Interviewer: The target is a bacterial cold-shock domain (CSD) protein: MQNGTIKRLVMEKGFGFITPDDKSILPAGKEDLFFHNSGVVEGTIDALKEGQRVSFEVDNSDPVKGIKAVSVKGE

The starting antibody Fv, numbered sequentially along each chain, is: VH: EVKLVESGGGLVQPGGSRKLSCAASGFTSSYGLMAWVRQAPGKGPEWVAFIILNGDVKYYADTVTGRFTISRENAKNTLYLEMSSLRSEDTAMYYCARTDYSTSSGTFIVYWGQGTSVTVSS VL: DVVMTQTPLSLPVSLGDQASISCRSSQSLLDRRGDNLLHWYLQKPGQSPKLLIYKASTRASGVPDRFSGSGSGTDFTLKISRVEAEDLGVYFCSQSHGKLDTFGGGTKLEIK

Co-folded model of the target and the binder:
Amino acid sequence: MQNGTIKRLVMEKGFGFITPDDKSILPAGKEDLFFHNSGVVEGTIDALKEGQRVSFEVDNSDPVKGIKAVSVKGE
Amino acid sequence: EVKLVESGGGLVQPGGSRKLSCAASGFTSSYGLMAWVRQAPGKGPEWVAFIILNGDVKYYADTVTGRFTISRENAKNTLYLEMSSLRSEDTAMYYCARTDYSTSSGTFIVYWGQGTSVTVSS
Amino acid sequence: DVVMTQTPLSLPVSLGDQASISCRSSQSLLDRRGDNLLHWYLQKPGQSPKLLIYKASTRASGVPDRFSGSGSGTDFTLKISRVEAEDLGVYFCSQSHGKLDTFGGGTKLEIK
């Protein structure tokens, strides 16, 4: 389980970005972790706000598509 | 530095098919979205389809749903638009386009290619 | 979908004139952060569109300060304080508030 802060929400398109507390989970040269609305638990992306603290899991199961956040939940 | 180059356009008969390609280079971020945007002569641009650069999520305009498929080749940084069942109203210049997520919303187009022309005519 | 309506369709000017172009959206483009998700592009003949102004009033890199954008909600204006030959072409507004971006029909800035 990881923690971070919502950096950006693109609500109209259904995705966003998280700045993780633990930067070591990020690929080299990246500052943010992508997530899709389908990865949000207990609601939808519409319930999140930029600057909000969240918990999440890292999904690195598809090395071609890259790392993303799943099980994203507001704190 | 940043470059989007479209190819694959041309003359096609109604009901025909065509696959457009867009080679992207010079981008340092893998976040955001890429789109195909078309422009009929004398008209404003129209978003046709977009893909979120994670590759997971695709969106289509109602005017092309079921006929067009957007895809991305991960290793080549190449965007595709497969078009089938083409109609005269699909005649347009087709642009490859990309957002820049470093801007506040990350949803508006900053980069446009030169376009590739598709003409659907008998 | 969000409908974008531009006026005028054509705007004949003399070099050095002030020009003003209007864009109206069918719904508010103001997001929860207080940004207006309205953008302006210039398309010169034979070229693809190029970003001029984003979020209603912020000039893109390299855009001269004679271009200014204003407005909020549903009503927006692009002004050119002194038209130069390089400013001629078709201007489009667009919105990024909806799921799909939509564009206005364009305003052709031309010499009278």
């Amino acid at each position: 389980m990881q923690n971070g802060t919502i950096k950006r929400l693109v609500m109209e398109k259904g995705f966003g970005f998280i700045t993780p507390d633990d930067k070591s989970i990020l690929p080299a040269g990246k500052e943010d972790l992508f997530f899709h609305n389908s990865g949000v638990v207990e609601g939808t992306i519409d319930a999140l706000k930029e600057g909000q603290r969240v918990s999440f899991e890292v999904d690195n199961s598809d090395p071609v598509k890259g790392i993303k956040a799943v099980s994203v939940k507001g704190e | 530095e940043v470059k989007l180059v479209e190819s694959g356009g041309g003359l096609v008969q109604p009901g025909g098919s065509r696959k457009l390609s867009c080679a992207a280079s010079g981008f340092t971020s893998s976040y955001g979205l890429m789109a195909w945007v078309r422009q009929a002569p004398g008209k404003g641009p129209e978003w046709v389809a977009f893909i979120i650069l994670n590759g997971d999520v695709k969106y289509y305009a109602d005017t092309v749903t079921g006929r067009f498929t957007i895809s991305r080749e991960n290793a080549k940084n190449t965007l595709y638009l497969e078009m089938s069942s083409l109609r005269s109203e699909d005649t347009a210049m087709y642009y490859c386009a990309r957002t820049d997520y470093s801007t506040s919303s990350g949803t508006f187009i900053v980069y446009w290619g030169q376009g590739t022309s598709v003409t659907v005519s008998s | 979908d969000v409908v974008m309506t531009q006026t005028p369709l054509s705007l004949p000017v003399s070099l050095g004139d002030q020009a003003s172009i209007s864009c109206r959206s069918s719904q508010s483009l103001l997001d929860r952060r207080g940004d207006n998700l309205l953008h302006w592009y210039l398309q010169k003949p034979g070229q693809s569109p190029k970003l001029l102004i984003y979020k209603a009033s912020t000039r893109a890199s390299g855009v001269p300060d004679r271009f200014s954008g204003s407005g909020s909600g549903t009503d927006f204006t692009l002004k050119i304080s002194r038209v130069e030959a390089e400013d001629l072409g078709v201007y489009f507004c667009s919105q990024s508030h909806g799921k799909l971006d939509t564009f206005g029909g364009g305003t052709k800035l031309e010499i009278k």

Where does it sit?

Designer: Its heavy-chain loops cover the target's Phe15, Phe17, Phe34 and His36, an aromatic patch on the strands. Both chains meet the target's Lys13, and the light chain also reaches Met11 and Glu50. Every structure and change in binding here is predicted, not measured.

Interviewer: The first trial takes heavy-chain Gly55 to Glu and Ser102 to Asp, and light-chain Leu100 to Phe. Upgrade or downgrade?

Designer: A large predicted upgrade, making this the working design. Gly55 only grazes the target's Lys65, whereas Glu55 lies against its Phe34, His36 and Lys68, forming a salt bridge with that lysine. Neither heavy-chain Asp102 nor light-chain Phe100 has steady target contact. Filling the space at 55 plausibly helps, but the edits share the credit.

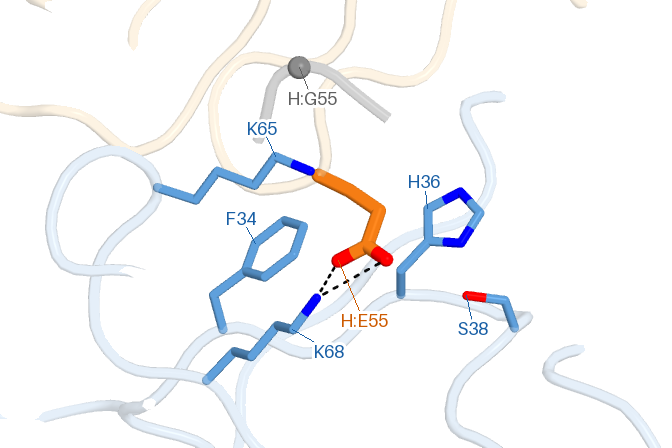
Heavy-chain Gly55 to Glu near target Phe34, His36 and Lys68, with the old binder laid onto the new pose, the old side chain gray, the new orange and target residues blue. Here and below, any dashes link polar atoms that lie close in one sampled model; only those that persist from model to model count as bonds in the text.

Interviewer: Is the effect of heavy-chain Asn54 to Ile with light-chain His97 to Thr positive, negative or null?

Designer: Positive, as modelled, and both carry forward. Ile54 keeps the asparagine's contact with target Phe34 and adds Lys68. A hydrocarbon side chain probably suits that ring and the lysine's greasy stem. Light-chain 97 just brushes target Glu12 either way.

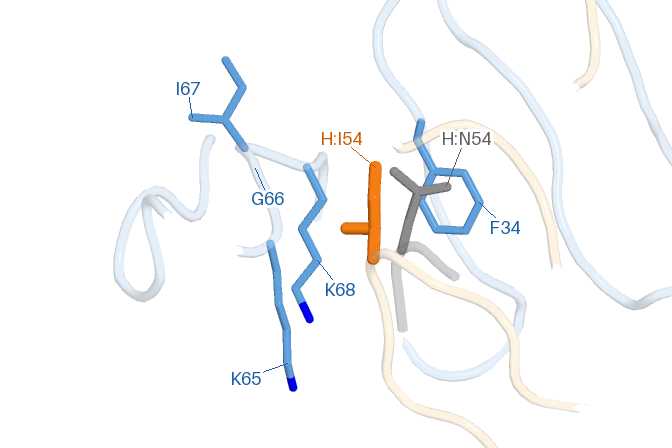
Heavy-chain Asn54 to Ile near target Phe34 and Lys68.

Interviewer: Do heavy-chain Tyr31 to Phe and Ile54 to Gln make a poorer binder than the working design?

Designer: Yes, poorer in the prediction. Phe31 stays among the target's aromatics but loses contact with its Lys30 and Asp32, including a hydrogen bond to the Asp32 backbone that presumably needs the hydroxyl. Gln54 gives up target Lys68. Either loss could matter.

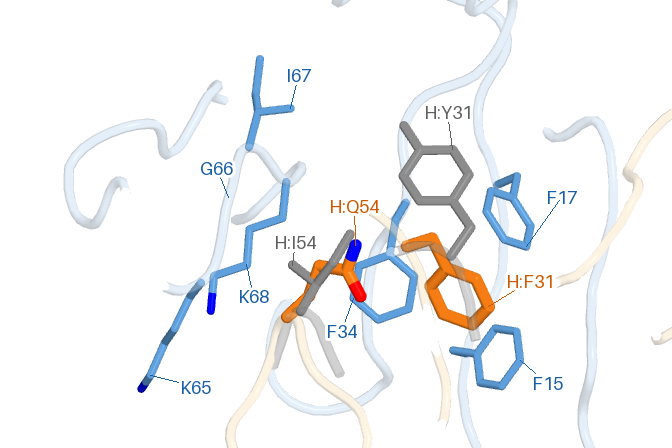
Heavy-chain Tyr31 to Phe and Ile54 to Gln near target Phe17, Phe34 and Lys68.

Interviewer: Give me a call on heavy-chain Val57 to Ile and Thr99 to Leu: keep, cut or indifferent?

Designer: Keep both; predicted binding improves. Ile57 rests on target His36 as valine does, with one more carbon. Position 99 has no steady target contact, yet its loop rearranges: heavy-chain Phe108 gains target Val10 and Phe15, while heavy-chain Tyr101 trades Phe15 for Arg8. Leu99 may act by shaping that loop.

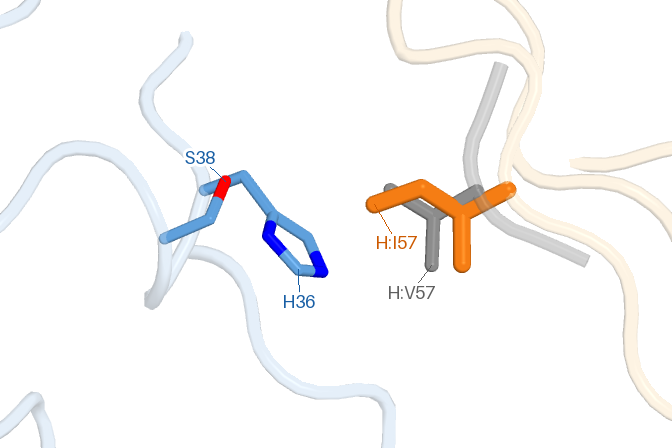
Heavy-chain Val57 to Ile near target His36 and Ser38.

Interviewer: With heavy-chain Ser29 to Tyr and Tyr31 to Phe, is it a stronger binder?

Designer: No, it is predicted to be weaker. Tyr29 loses the serine's hydrogen bond to target Lys30. Phe31 retains only target Phe34, dropping Phe17, Lys30 and Asp32. Both original hydroxyls seem suited to this polar edge.

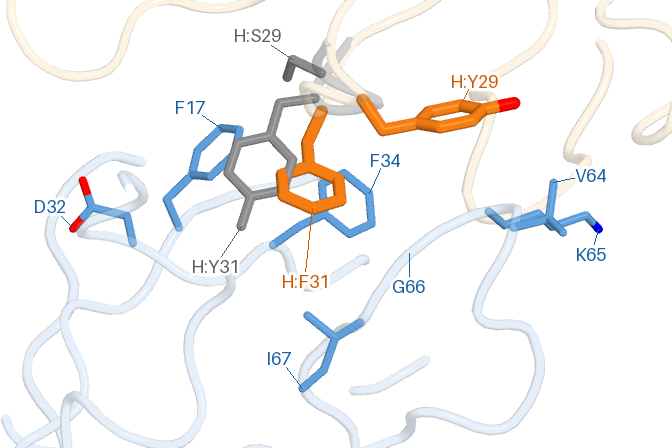
Heavy-chain Ser29 to Tyr and Tyr31 to Phe near target Phe17, Asp32 and Phe34.

Interviewer: Are heavy-chain Glu55 to Tyr, Tyr59 to His and Thr103 to Tyr an upgrade or a downgrade?

Designer: A computed downgrade. Tyr55 exchanges the salt bridge for hydrogen bonds to the backbone of target His36 and Ala69, Tyr103 adds target Lys7, and His59 loses a faint touch on His36. Meanwhile heavy-chain Ile52 leaves target Phe15, and heavy-chain Ser104 loses its backbone bond to target Arg8. The new rings may displace useful neighbours.

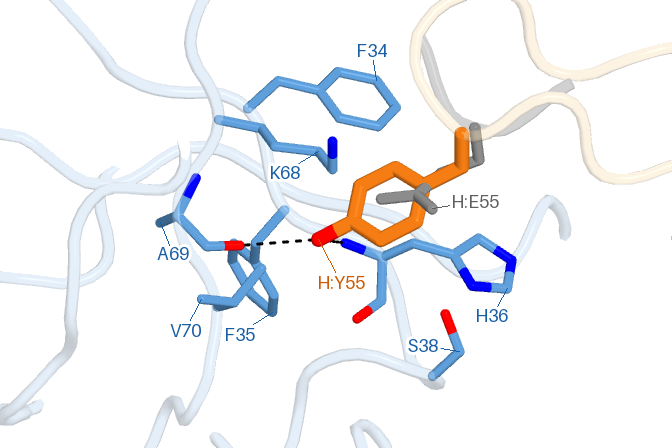
Heavy-chain Glu55 to Tyr near target Phe34, His36, Lys68 and Ala69.

Interviewer: What effect do heavy-chain Glu55 to Val and light-chain Thr97 to Ala have on affinity?

Designer: A positive predicted effect, so both join the working design. Val55 still meets target Phe34, His36 and Lys68, without the salt bridge, and light-chain 97 still skims target Glu12. I infer that compact packing matters more at 55 than charge, though the alanine may contribute.

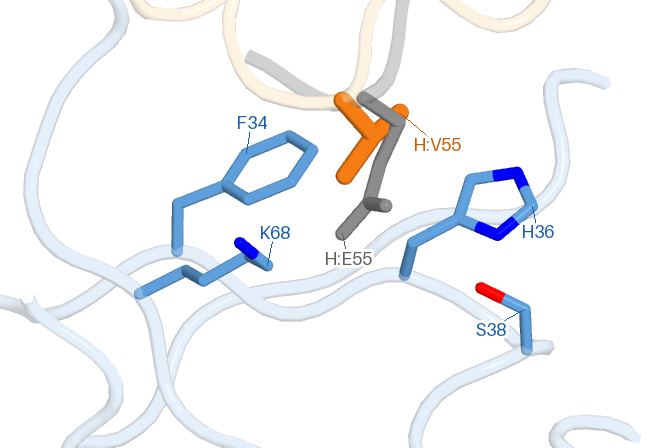
Heavy-chain Glu55 to Val near target Phe34, His36 and Lys68.

Interviewer: Is the variant with heavy-chain Ile52 to Glu and Leu53 to Gln a poorer binder?

Designer: Yes, far poorer, as modelled. Ile52 sits against target Phe15 and Phe34; Glu52 abandons both for a hydrogen bond to His36. Position 53 stays marginal, beside target Lys65. Putting a carboxylate, which is costly to strip of water, into an aromatic patch is the likely problem.

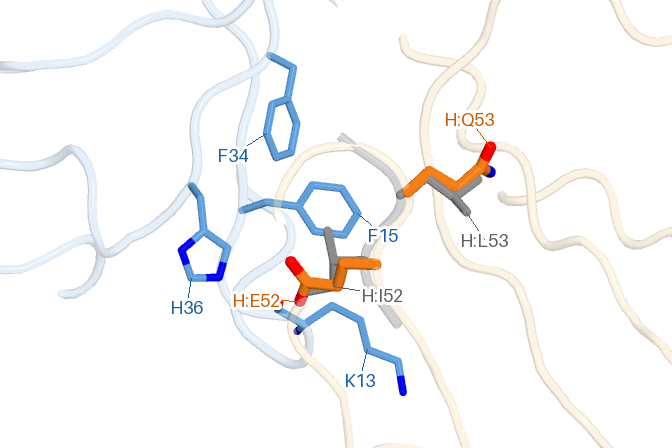
Heavy-chain Ile52 to Glu and Leu53 to Gln near target Phe15, Phe34 and His36.

Interviewer: Your call on heavy-chain Tyr59 to Ser and Tyr101 to Leu?

Designer: Cut; predicted binding worsens. Tyr101 spans target Arg8, Val10 and Phe17, while leucine reaches only Phe15. Ser59 loses a glancing contact with target His36, and heavy-chain Tyr31 lets go of target Asp32. The broad ring at 101 probably covers surface that leucine cannot.

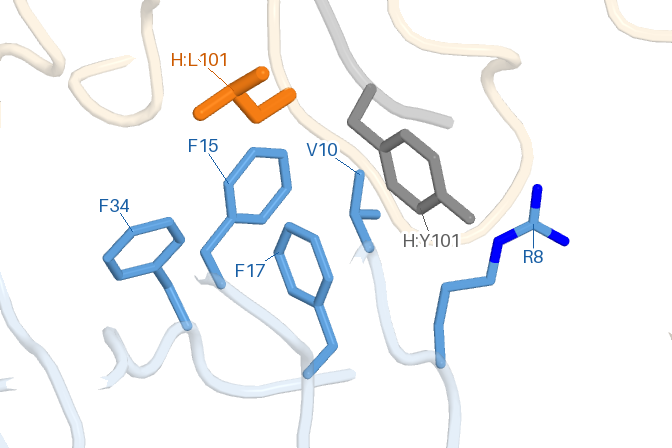
Heavy-chain Tyr101 to Leu near target Arg8, Val10, Phe15 and Phe17.

Interviewer: Do heavy-chain Ile54 to Gln, Val55 to Glu and Ser104 to Asp give a stronger binder?

Designer: No, a weaker one by prediction. Glu55 and Asp104 form salt bridges with target Lys68 and Lys7, respectively, but Asp104 also approaches the target's acidic Glu31 and Asp32. Gln54 loses Lys68, and heavy-chain Asp56 loses its bridge to target Lys65. The new charge pairs apparently fail to cover those costs.

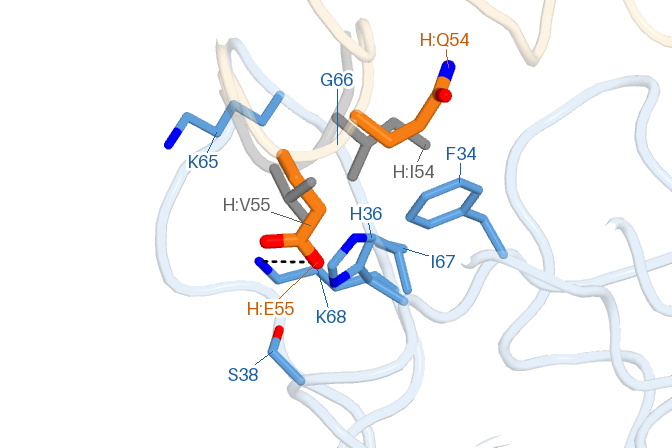
Heavy-chain Ile54 to Gln and Val55 to Glu near target Phe34, His36 and Lys68.

Interviewer: Heavy-chain Ile52 to Val with light-chain Phe100 to His: upgrade or downgrade?

Designer: A large predicted downgrade. The shorter Val52 keeps target Phe34 but misses Phe15. His100 loses a slight touch on target Lys13, and both heavy-chain Trp47 and light-chain Gly98 lose their hold on that lysine. Either the aromatic patch or the Lys13 site could account for it.

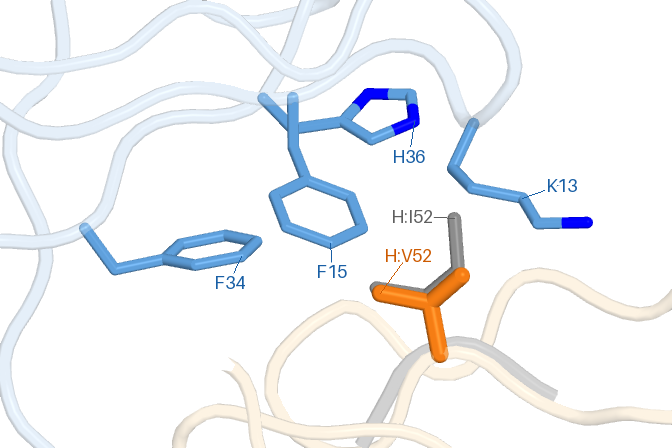
Heavy-chain Ile52 to Val near target Lys13, Phe15 and Phe34.

Interviewer: Is the effect of heavy-chain Ile54 to Tyr with light-chain Arg32 to Ile positive, negative or null?

Designer: Negative, as computed. Tyr54 adds hydrogen bonds to the backbone of target Lys65 and Ile67. Light-chain Ile32 keeps target Met11 and gains Leu9 and Glu50, but drops the arginine's bond to the Leu48 backbone. Heavy-chain Ser29 and Tyr31 lose their hydrogen bonds too, so the bulkier ring may be shifting the neighbouring loop.

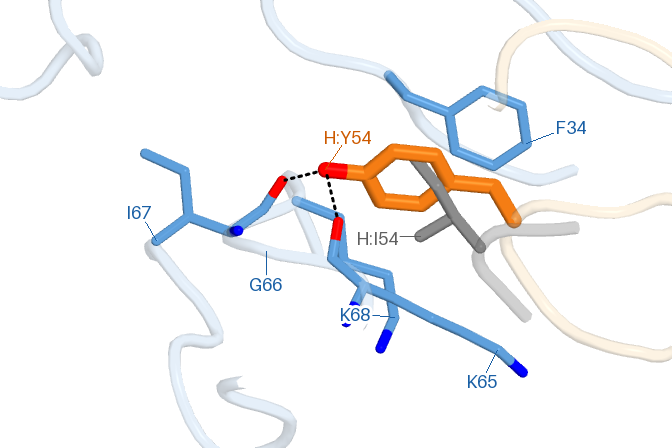
Heavy-chain Ile54 to Tyr near target Phe34, Lys65, Ile67 and Lys68.

Interviewer: Do light-chain Arg32 to Lys and Phe100 to Lys make a poorer binder?

Designer: Yes, much poorer in the prediction. Lys32 keeps the charge but loses the bond to target Leu48 and only grazes Met11 and Asp46. Lys100 has no steady target contact, and heavy-chain Trp47 again leaves target Lys13. A positive charge near that lysine may be unwelcome, but the edits cannot be separated.

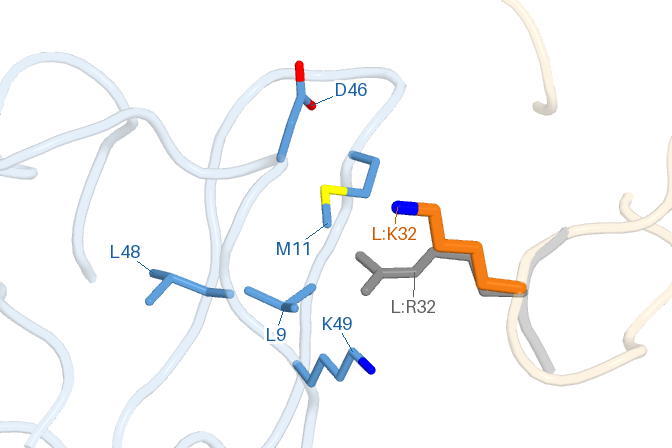
Light-chain Arg32 to Lys near target Met11, Asp46 and Leu48.

Interviewer: Keep, cut or indifferent on heavy-chain Tyr31 to Leu with light-chain Leu37 to Val?

Designer: Cut; modelled binding worsens. Leu31 holds target Phe17 and Phe34 but, like phenylalanine, misses Lys30 and Asp32. Light-chain Val37 loses a faint contact with target Glu12. Hydrophobic packing alone seems insufficient at heavy-chain 31.

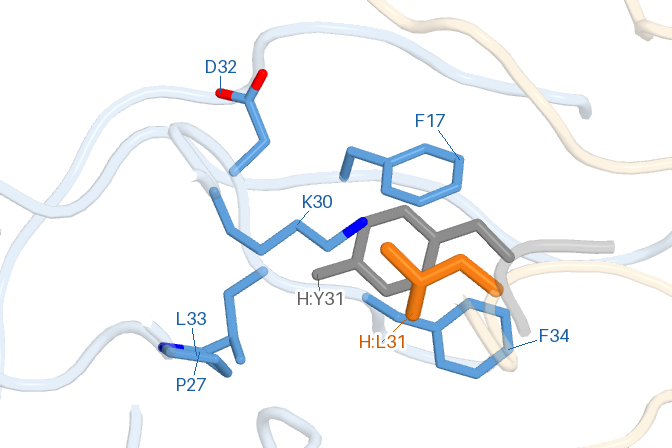
Heavy-chain Tyr31 to Leu near target Phe17, Lys30, Asp32 and Phe34.

Interviewer: Is the variant with light-chain Arg32 to Ser and Ser96 to Asp a stronger binder?

Designer: No, about equivalent by prediction, so the working design stays. Ser32 gives up target Met11 and Leu48 entirely, Asp96 remains at the fringe of target Lys13, and heavy-chain Phe108 gains that lysine. Unless these changes compensate, the arginine is dispensable, which points toward light-chain 100 in the double-lysine trial.

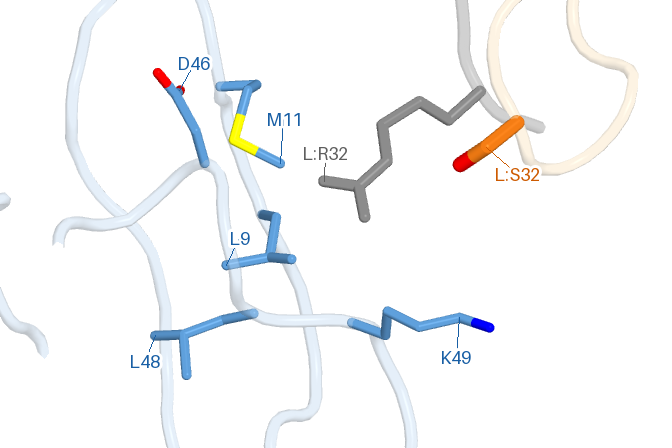
Light-chain Arg32 to Ser near target Met11 and Leu48.

Interviewer: Are light-chain Gly98 to Pro and Phe100 to Met an upgrade or a downgrade?

Designer: A large modelled downgrade. Gly98 makes a backbone hydrogen bond to target Lys13; proline, which restricts the backbone, loses it and merely brushes Glu12. Met100 has no steady target contact, and heavy-chain Trp47 leaves Lys13, as with every replacement of Phe100. That ring may support the lysine's site indirectly.

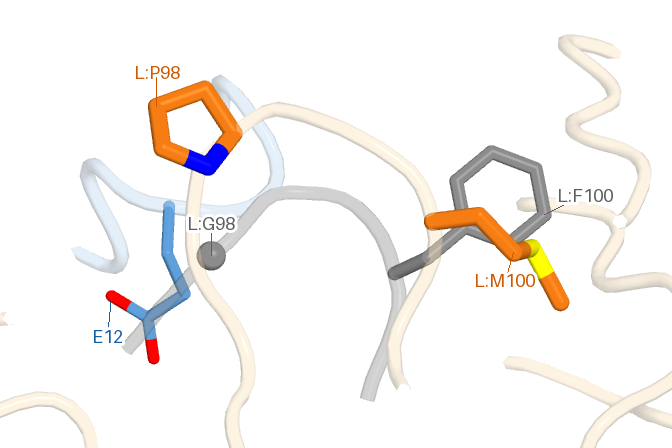
Light-chain Gly98 to Pro and Phe100 to Met near target Glu12.

Interviewer: What effect do heavy-chain Ser30 to Asp and Ile54 to Asn, plus light-chain Ala97 to Phe, have on affinity?

Designer: A negative predicted effect. Asn54 keeps target Phe34 but loses Lys68, as glutamine does. Heavy-chain 30 shifts its faint contact from target Lys65 to Lys30, and light-chain 97 still skims target Glu12. The lost packing at 54 is the clearest suspect.

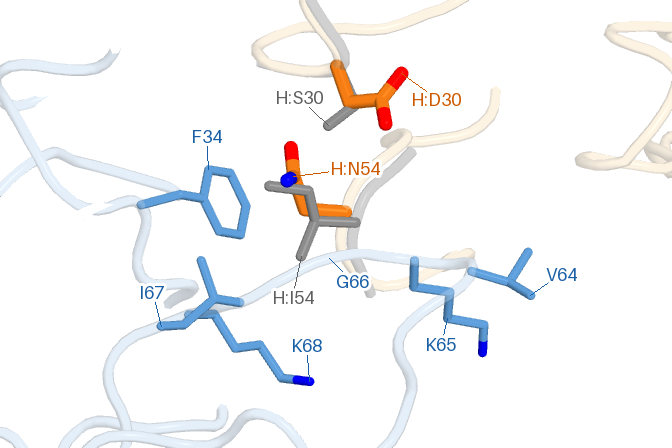
Heavy-chain Ser30 to Asp and Ile54 to Asn near target Phe34, Lys65 and Lys68.

Interviewer: Which design comes out best?

Designer: The working design from the seventh trial, predicted to bind far better than the start, with a confidently modelled interface. It carries heavy-chain Ile54, Val55, Ile57, Leu99 and Asp102, and light-chain Ala97 and Phe100.

Its sequence is: VH: EVKLVESGGGLVQPGGSRKLSCAASGFTSSYGLMAWVRQAPGKGPEWVAFIILIVDIKYYADTVTGRFTISRENAKNTLYLEMSSLRSEDTAMYYCARLDYDTSSGTFIVYWGQGTSVTVSS VL: DVVMTQTPLSLPVSLGDQASISCRSSQSLLDRRGDNLLHWYLQKPGQSPKLLIYKASTRASGVPDRFSGSGSGTDFTLKISRVEAEDLGVYFCSQSAGKFDTFGGGTKLEIK

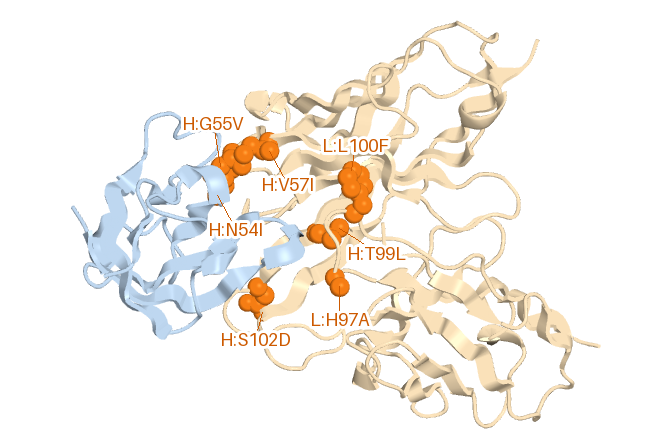
The whole final complex, with the target pale blue, the binder pale orange and side chains that differ from the start as orange spheres.

Interviewer: What does this target want from a binder?

Designer: Every trial combines edits, so each preference is an inference. The predictions favor branched hydrophobic side chains over the target's Phe15, Phe34, His36 and Lys68: isoleucine at heavy-chain 52, 54 and 57, and valine at 55. They favor tyrosine at heavy-chain 31, to pair aromatic packing with a bond to target Asp32, and at 101, to span target Arg8, Val10 and Phe17.

Around target Lys13, the favored design keeps the backbone bonds of light-chain Gly98 and Lys99 and the salt bridge of light-chain Asp101, with phenylalanine at light-chain 100 despite its scant direct contact.

The predictions argue against charge or a shorter side chain at heavy-chain 52, polar amides at 54, tyrosine at 54 or 55, and proline at light-chain 98. Extra salt bridges and hydrogen bonds do not appear to pay when existing packing is lost to make them.